# Mutating a nanobody against a Solanaceae ubiquitin-like domain-containing protein

The target is a ubiquitin-like domain-containing protein from Solanaceae, or possibly one domain of it.

Target sequence: MAGGPRIRIKVESPTSKFYTEVRGNSTVKELMKIIIKVWGDEYMSVYHKSTKMKSDQPLSAYHIKDGSIVKIKIFAEPPDEPPQRPTWTRQPLASGHST

Starting nanobody, numbered sequentially along the chain: EVQLVESGGGLVQPGGSLRLSCAASGRTSSINDMAWFRQAPGQEREFVAGIDVREGIFLYADSVRGRFTNSRDNSKNTLYLQMNSLRAEDTAVYYCAATTDPDNIRFMEPPSFDYWGQGTLVTVSS

Predicted structure:
């Protein structure tokens, strides 16, 4: 049995929005799965007001109630060191390196 | 091998109501997601409302917030869309869509759905 009464929240990205129902005792991770289903499998951070929410915490820890707005930032991939510039060198010959 | 048949479209005055039905048949136990899309003349299909059947998650486009309600009768494999407070901009052909893909994502986008009905016309007179 899923726990807690359902609440209706608005989810906003910079360019789009939708409404969904969640349980008040749902985790942030469970909400993120819904968001991935709607917008795709992407790296994201989720916020209530200005507070970044941790995925392992319940929504109630951030005072999410019926009518609350959760905002997200979506990243194409996690920030990392810049990739090395590709170097175009001679294409090695397949199995011809014996010469 | 999922067939979808929409019904309930018609002519209605602004502020009126309609209830659309989408009856699913065939391999209905394999359906993972169902949704309503609409298409006005010269426009692309746009998401209206949908359901993840397995998780019981309901989703709505912002444009229909508070005016439209999805419901489902599991015993009849029928998805309903109750449309209230209709406006001229709601005039469109409404399509029911479904997919059997348990890993479906980008739920609000038409390519995420494999099965489509032929549509039912809703006209909000002006």
């Amino acid at each position: 049995m899923a726990g807690g009464p359902r609440i209706r929240i608005k989810v906003e990205s910079p360019t789009s929005k939708f409404y969904t129902e969640v349980r008040g005792n749902s985790t942030v991770k469970e909400l993120m799965k819904i968001i991935i289903k709607v917008w795709g499998d992407e790296y994201m951070s989720v916020y209530h007001k200005s507070t970044k929410m941790k995925s392992d915490q319940p929504l109630s820890a951030y005072h999410i109630k019926d009518g609350s707005i959760v905002k997200i930032k979506i990243f194409a991939e996690p920030p990392d060191e810049p990739p090395q510039r590709p170097t175009w060198t001679r294409q090695p010959l397949a199995s011809g390196h014996s010469t | 091998e999922v067939q979808l048949v929409e019904s309930g479209g018609g002519l209605v005055q602004p502020g009126g109501s309609l209830r659309l039905s989408c009856a699913a048949s065939g391999r209905t136990s394999s359906i993972n997601d169902m949704a309503w899309f609409r298409q006005a003349p010269g426009q692309e299909r746009e998401f209206v409302a949908g359901i993840d059947v397995r998780e019981g998650i309901f989703l709505y486009a912002d444009s229909v917030r508070g005016r439209f309600t999805n419901s489902r009768d599991n015993s009849k494999n029928t998805l309903y869309l109750q449309m209230n407070s209709l406006r001229a901009e709601d005039t469109a052909v409404y399509y029911c869509a479904a997919t059997t893909d348990p890993d479906n994502i980008r739920f609000m986008e038409p390519p995420s759905f494999d099965y489509w009905g032929q549509g039912t016309l809703v006209t909000v007179s002006s």

All structures and outcomes here are computer predictions, and none has been checked by experiment.

## M108Y

Q: What happens when tyrosine replaces M108 in the nanobody's CDR3?

A: Computed binding goes down. M108 rests against target F18 and V38, whereas the tyrosine candidate cannot be placed reliably. A flexible methionine may fit this hydrophobic patch better than a rigid ring.

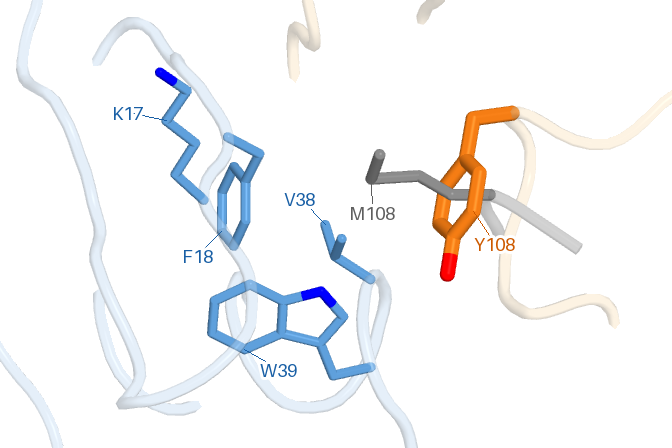
M108Y near target F18 and V38, with the old side chain gray, the new one orange and target residues blue. In every panel, a dashed line is a polar contact in that particular model; the text counts only contacts that most of the models share.

## L59M/N104G/R106G

Q: How does L59M in CDR2 fare alongside N104G/R106G in CDR3?

A: The combination is predicted to be tolerated, and the parent sequence stays. Binder position 59 keeps target V38 and trades F18 for I34. G104 loses a hydrogen bond to target K37, while G106 gives up W39 but keeps its backbone bond to K37. New contacts, from binder G56 to target R6 and binder I105 to target I36 and D41, may compensate.

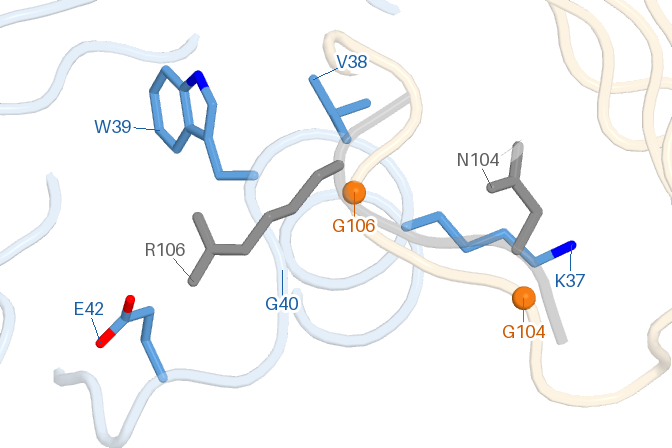
R106G and N104G beside target K37, V38 and W39.

## R106I

Q: What does isoleucine do in place of binder R106?

A: This candidate is less likely to bind, by the model. R106 hydrogen-bonds to the backbone of target K37 and W39 and lies against W39, but no dependable complex emerges with isoleucine. Since glycine is tolerated in combination, the branched hydrophobic replacement may matter more than the lost arginine.

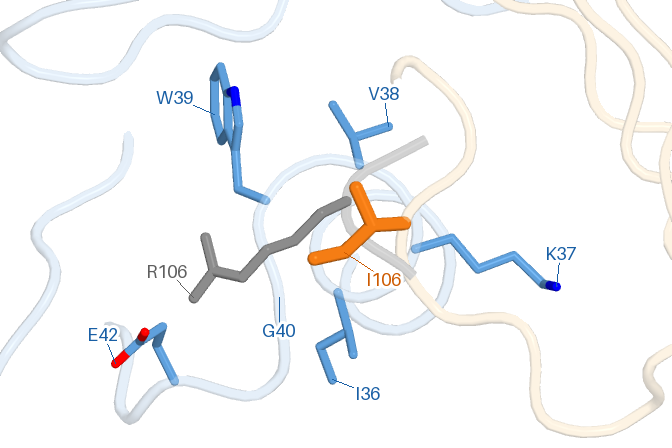
R106I with target K37, W39 and G40.

## I105L

Q: Does it matter whether binder position 105 is isoleucine or leucine?

A: Computed binding hardly moves, so I105 remains. Leucine still touches target G40 and exchanges K37 for I36, suggesting that the end of this target helix accepts either shape.

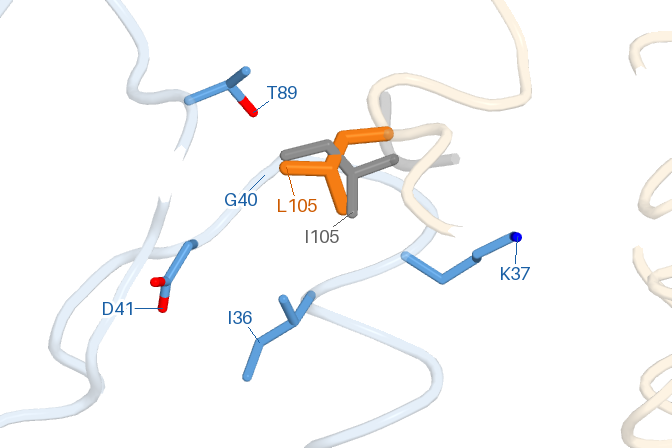
I105L beside target I36, K37 and G40.

## R106L

Q: How does leucine fare at binder position 106?

A: R106L is predicted to be damaging. The model finds no convincing arrangement to replace arginine's contacts with target K37 and W39. As with isoleucine, a purely hydrophobic side chain may be ill suited to sitting beside polar backbone groups.

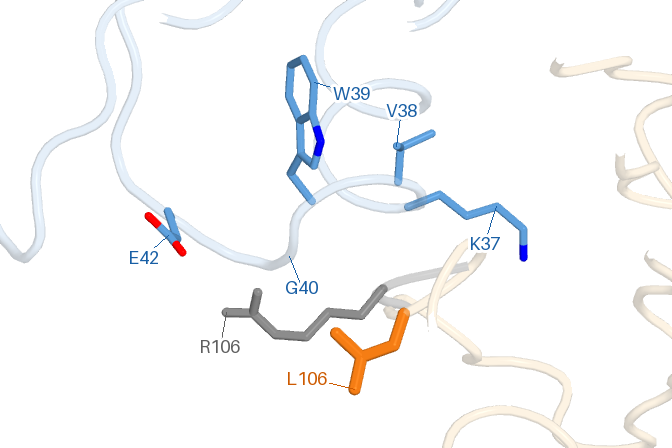
R106L laid onto the parent's pose, near target K37 and W39.

## I57L/R106L/F107L

Q: What if binder I57, R106 and F107 all become leucine?

A: The candidate underperforms in silico, and its placement is uncertain. In the parent, I57 touches target I34, while R106 and F107 both make backbone hydrogen bonds to target K37. R106L is unfavorable alone, so the other mutations cannot be judged.

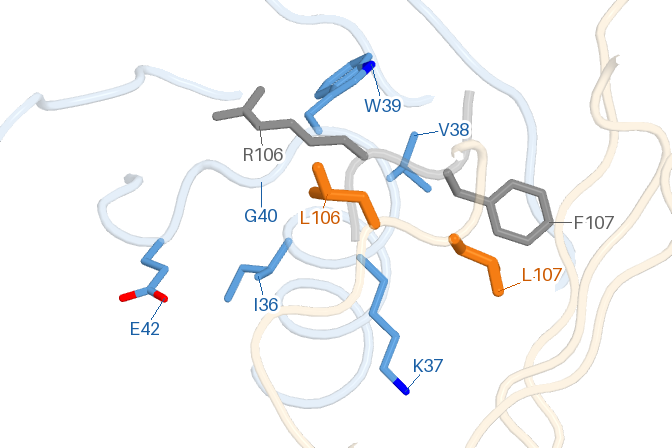
R106L and F107L near target K37, V38 and W39.

## G56D

Q: What follows from replacing G56 in CDR2 with aspartate?

A: The nanobody is predicted to bind more tightly, and G56D enters the parent sequence. Glycine has no lasting contact here, whereas aspartate forms a salt bridge with R6 on a target strand. The gain probably comes from pairing opposite charges without sacrificing an existing contact.

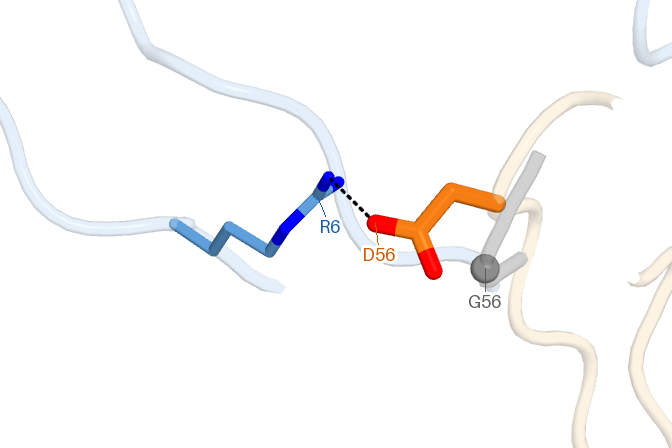
G56D and target R6.

## L59Y/D103Y/I105Q

Q: How does the nanobody respond to L59Y/D103Y/I105Q?

A: Computed binding goes up, and all three mutations carry forward. Y59 keeps leucine's contacts with target F18 and V38 and also reaches I34, spanning a hydrophobic patch between strand and helix. Binder position 103 has no steady partner before or after, and Q105 still meets target G40.

Nearby, binder F58 gains packing against target R6 and a backbone hydrogen bond with E21, which binder Y60 now touches too. Binder N104 loses its bond to target K37. A better seated CDR2 is a plausible explanation, but no single mutation can take the credit.

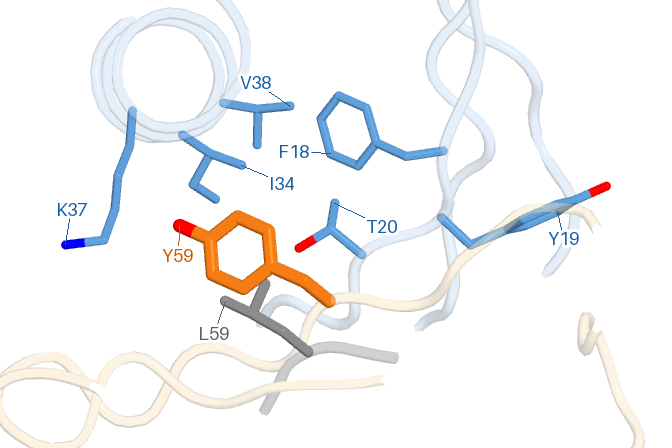
L59Y among target F18, I34 and V38.

## D33L

Q: What is the effect of leucine in place of D33 in CDR1?

A: Weaker binding is predicted. Leucine still touches target K37 but cannot form aspartate's salt bridge, and binder D52 stops packing against that lysine. A new contact between binder F107 and target V38 apparently does not make up for the lost charge pair.

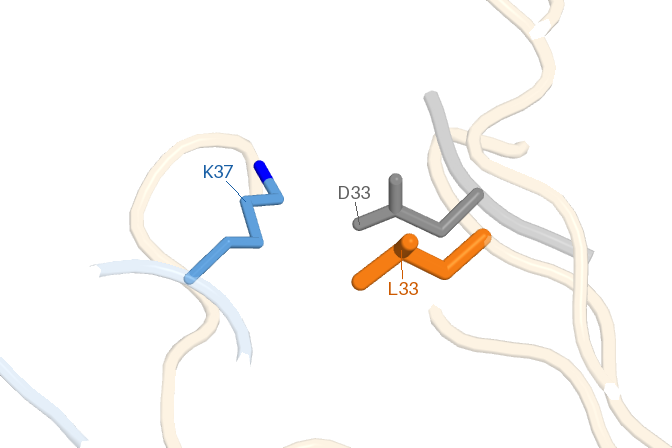
D33L beside target K37.

## Y59F/F107T/M108Q

Q: What comes of combining Y59F in CDR2 with F107T/M108Q in CDR3?

A: Computed binding falls sharply, and no trustworthy pose remains. The original side chains together cover target F18, I34, K37 and V38. Making positions 107 and 108 polar probably strips hydrophobic cover from this surface, although the mutations are not tested separately.

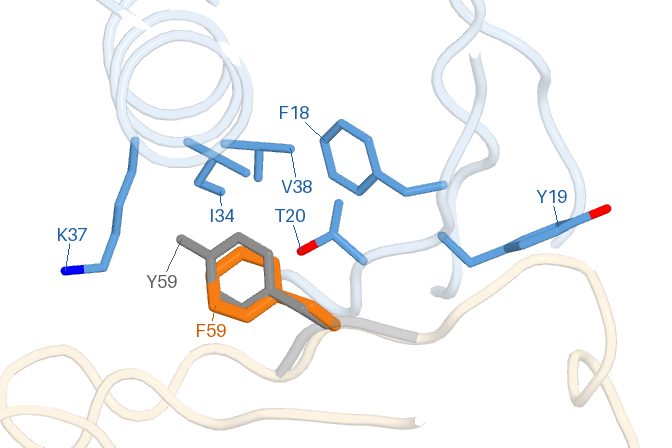
Y59F laid onto the parent's pose, with target F18, I34 and V38.

## D56H/Y59F/N104M

Q: How does a nanobody carrying D56H/Y59F/N104M compare with the parent sequence?

A: It underperforms by a wide margin in silico. In this parent D56 forms salt bridges with target R6 and R23, while histidine only grazes R6. F59 keeps tyrosine's packing partners, and position 104 stays at the fringe of target K37. The lost charge is the most visible explanation, though a role for the tyrosine hydroxyl or for N104 is not excluded.

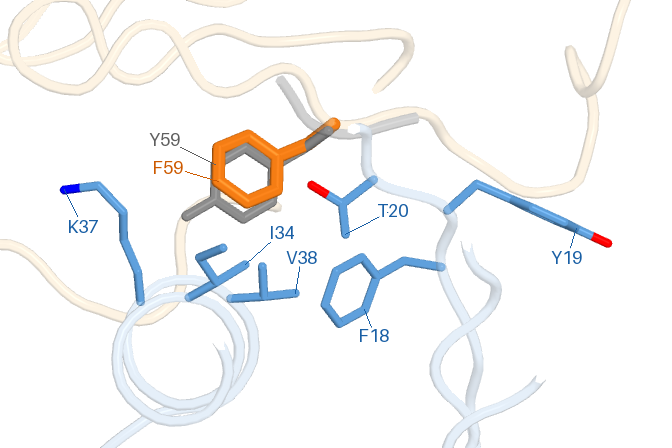
Y59F against target F18, I34 and V38.

## D33N/D56G/F58L

Q: What do D33N in CDR1 and D56G/F58L in CDR2 do together?

A: By the model, binding becomes far less likely, with no reliable complex to inspect. The mutations remove the acids that pair with target K37, R6 and R23. They also replace F58, which lies against target R6 and E21 and hydrogen-bonds through its backbone to T20 and E21. Lost charge pairing would fit the earlier results, but the share due to F58L is unknown.

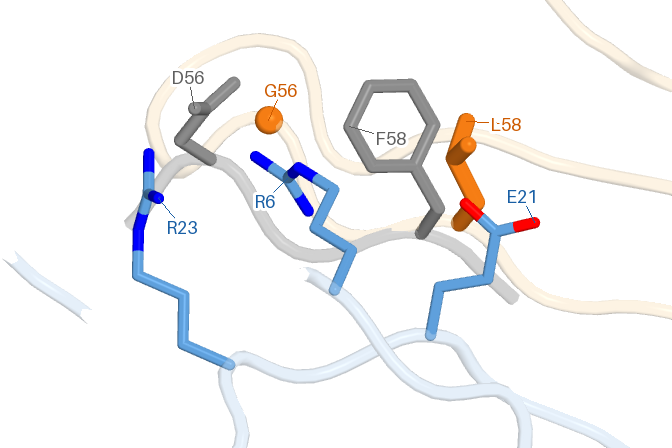
F58L and D56G near target R6, E21 and R23.

## N104E/Q105V/R106T

Q: What if a stretch of CDR3 is rewritten as N104E/Q105V/R106T?

A: The change is predicted to be very damaging, and the nanobody's position becomes uncertain. In the parent, N104 brushes target K37, Q105 meets G40, and the R106 backbone bonds to K37. Valine and threonine both branch close to the backbone and might distort this loop, though the added glutamate could also contribute.

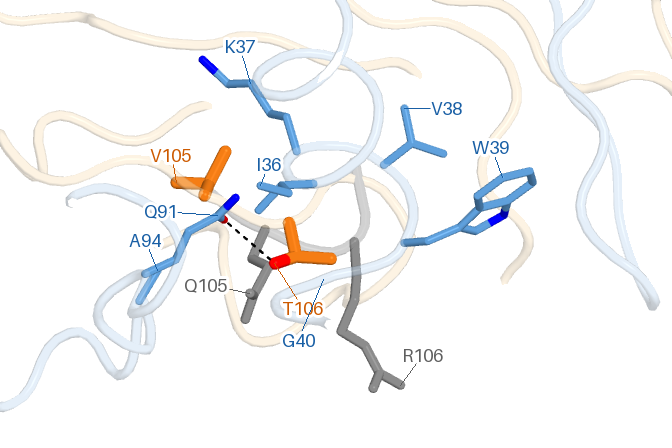
R106T and Q105V near target K37, W39 and G40.

## R106Q

Q: How does glutamine compare with arginine at binder position 106?

A: The two perform about equally in silico, and R106 stays. Both make the backbone hydrogen bond to target K37. The positive charge therefore seems dispensable in this parent, with a flexible polar side chain serving as well.

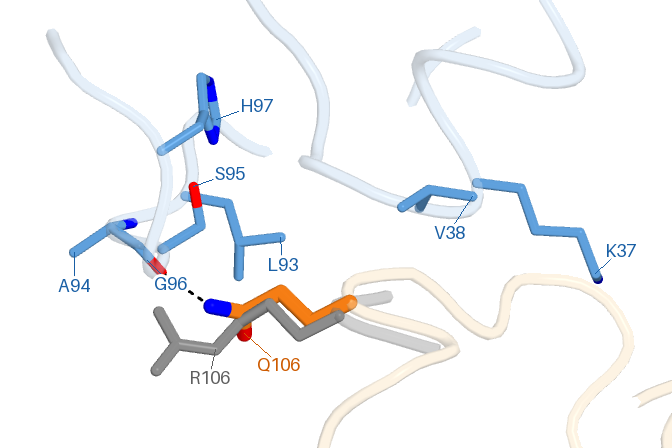
R106Q beside target K37 and V38.

## Q105T

Q: What does shortening binder Q105 to threonine do?

A: Q105T is predicted to be tolerated, but it is not adopted. Packing against target G40 gives way to glancing contact with I36 and K37, which suggests that little depends on the exact fit at G40.

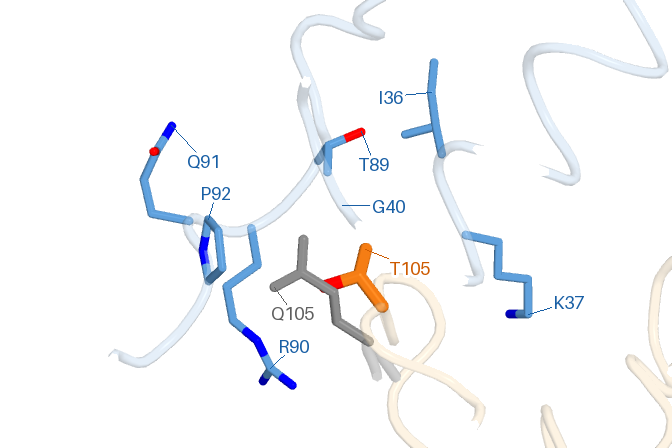
Q105T near target I36, K37 and G40.

## N104Y/Q105L/M108I

Q: Where does N104Y/Q105L/M108I leave the nanobody?

A: It is predicted to bind much more weakly, and the model cannot settle on a pose. The parent residues lie by target K37, G40 and the F18 and V38 patch, respectively. Leucine at 105 is tolerated in the starting sequence, so suspicion falls on the bulky Y104 or the loss of M108. The latter would agree with M108Y.

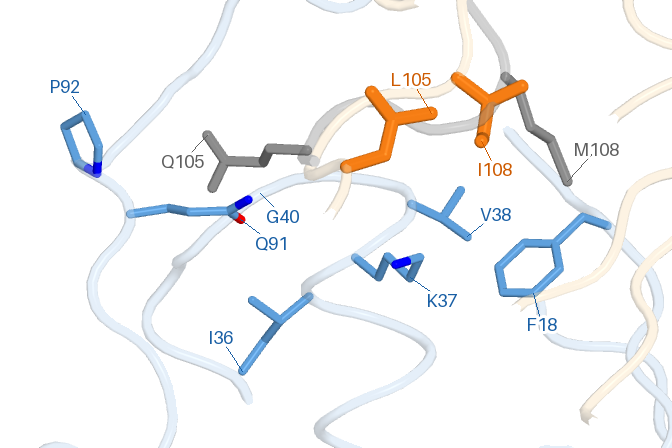
Q105L and M108I laid onto the parent's pose, near target F18, V38 and G40.

## Y59W

Q: What happens when binder Y59 grows to tryptophan?

A: Computed binding drops steeply. Tryptophan keeps target F18, I34 and V38, reaches K37 and adds a hydrogen bond to the I34 backbone, so the contacts do not explain the loss. The larger ring may crowd a site that accommodates tyrosine.

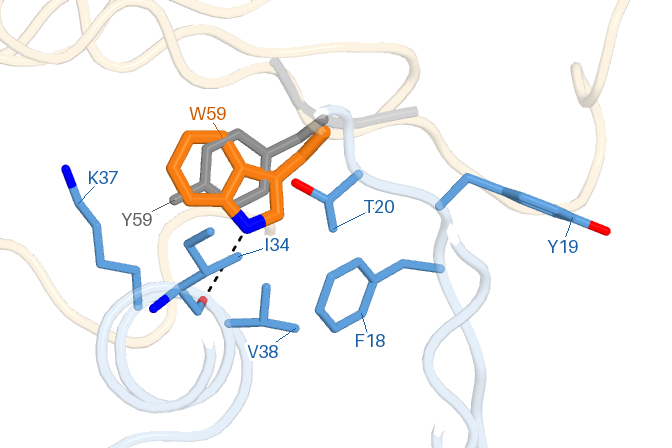
Y59W among target F18, I34, K37 and V38.

## F113W

Q: And what happens when F113 in CDR3 grows to tryptophan?

A: This candidate outperforms the parent sequence in silico and replaces it. Neither ring touches the target consistently, but binder F107 gains packing against target V38. The effect may be indirect, through the way CDR3 is supported.

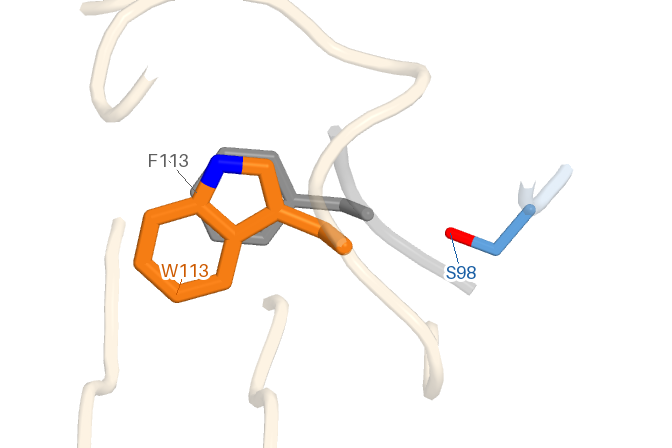
F113W with target S98.

## S112G

Q: What is the result of changing the neighboring binder S112 to glycine?

A: S112G is predicted to be advantageous and is kept. Neither residue has a stable target partner, so the contacts offer no explanation. Glycine may permit a backbone shape that suits the bound loop.

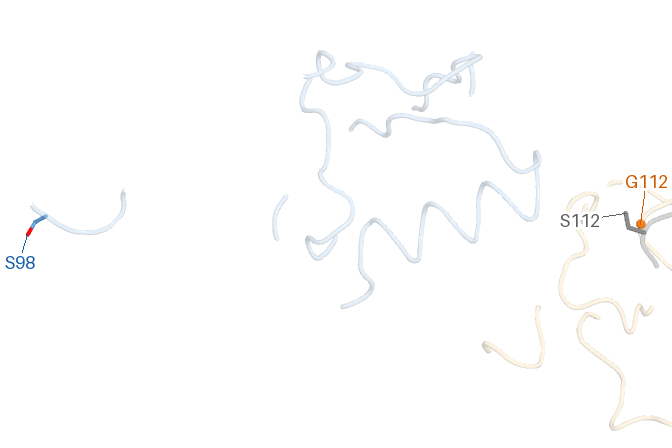
S112G with target S98.

## G56D/L59Y/D103Y/I105Q/S112G/F113W

The best design overall carries these six mutations. It is predicted to bind far more tightly than the starting nanobody, and its interface is modelled with confidence.

Final sequence: EVQLVESGGGLVQPGGSLRLSCAASGRTSSINDMAWFRQAPGQEREFVAGIDVREDIFYYADSVRGRFTNSRDNSKNTLYLQMNSLRAEDTAVYYCAATTDPYNQRFMEPPGWDYWGQGTLVTVSS

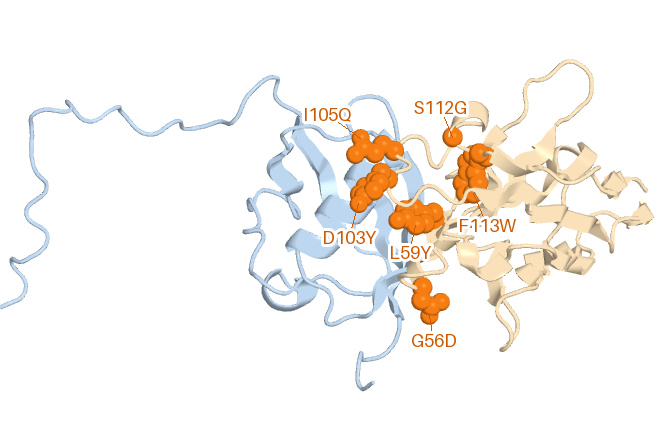
The final complex, with the target pale blue, the nanobody pale orange and side chains that differ from the start as orange spheres.

## What this target wants from a binder

The predictions favor acidic side chains facing the target's basic residues. Binder D33 and D52 pair with target K37, binder D56 with target R6, and framework D62 with target K17. Single mutations support the acids at 33 and 56, while the other two are untested.

They also favor well-fitted hydrophobic cover over target F18, I34 and V38, supplied by binder I57, Y59, F107 and M108. Backbone hydrogen bonds flank this patch, joining binder F58 and Y60 to target E21 and Y19, and binder F107 to target K37. Binder position 105 accepts several side chains, and 106 accepts arginine or glutamine. G112 and W113 appear to help without steady target contact.

The predictions argue against removing the acids at binder positions 33 and 56, putting leucine or isoleucine at 106, or enlarging 59 to tryptophan. Every candidate that replaces F107 or M108 also loses computed binding, although most carry other mutations, so the model favors leaving both in place.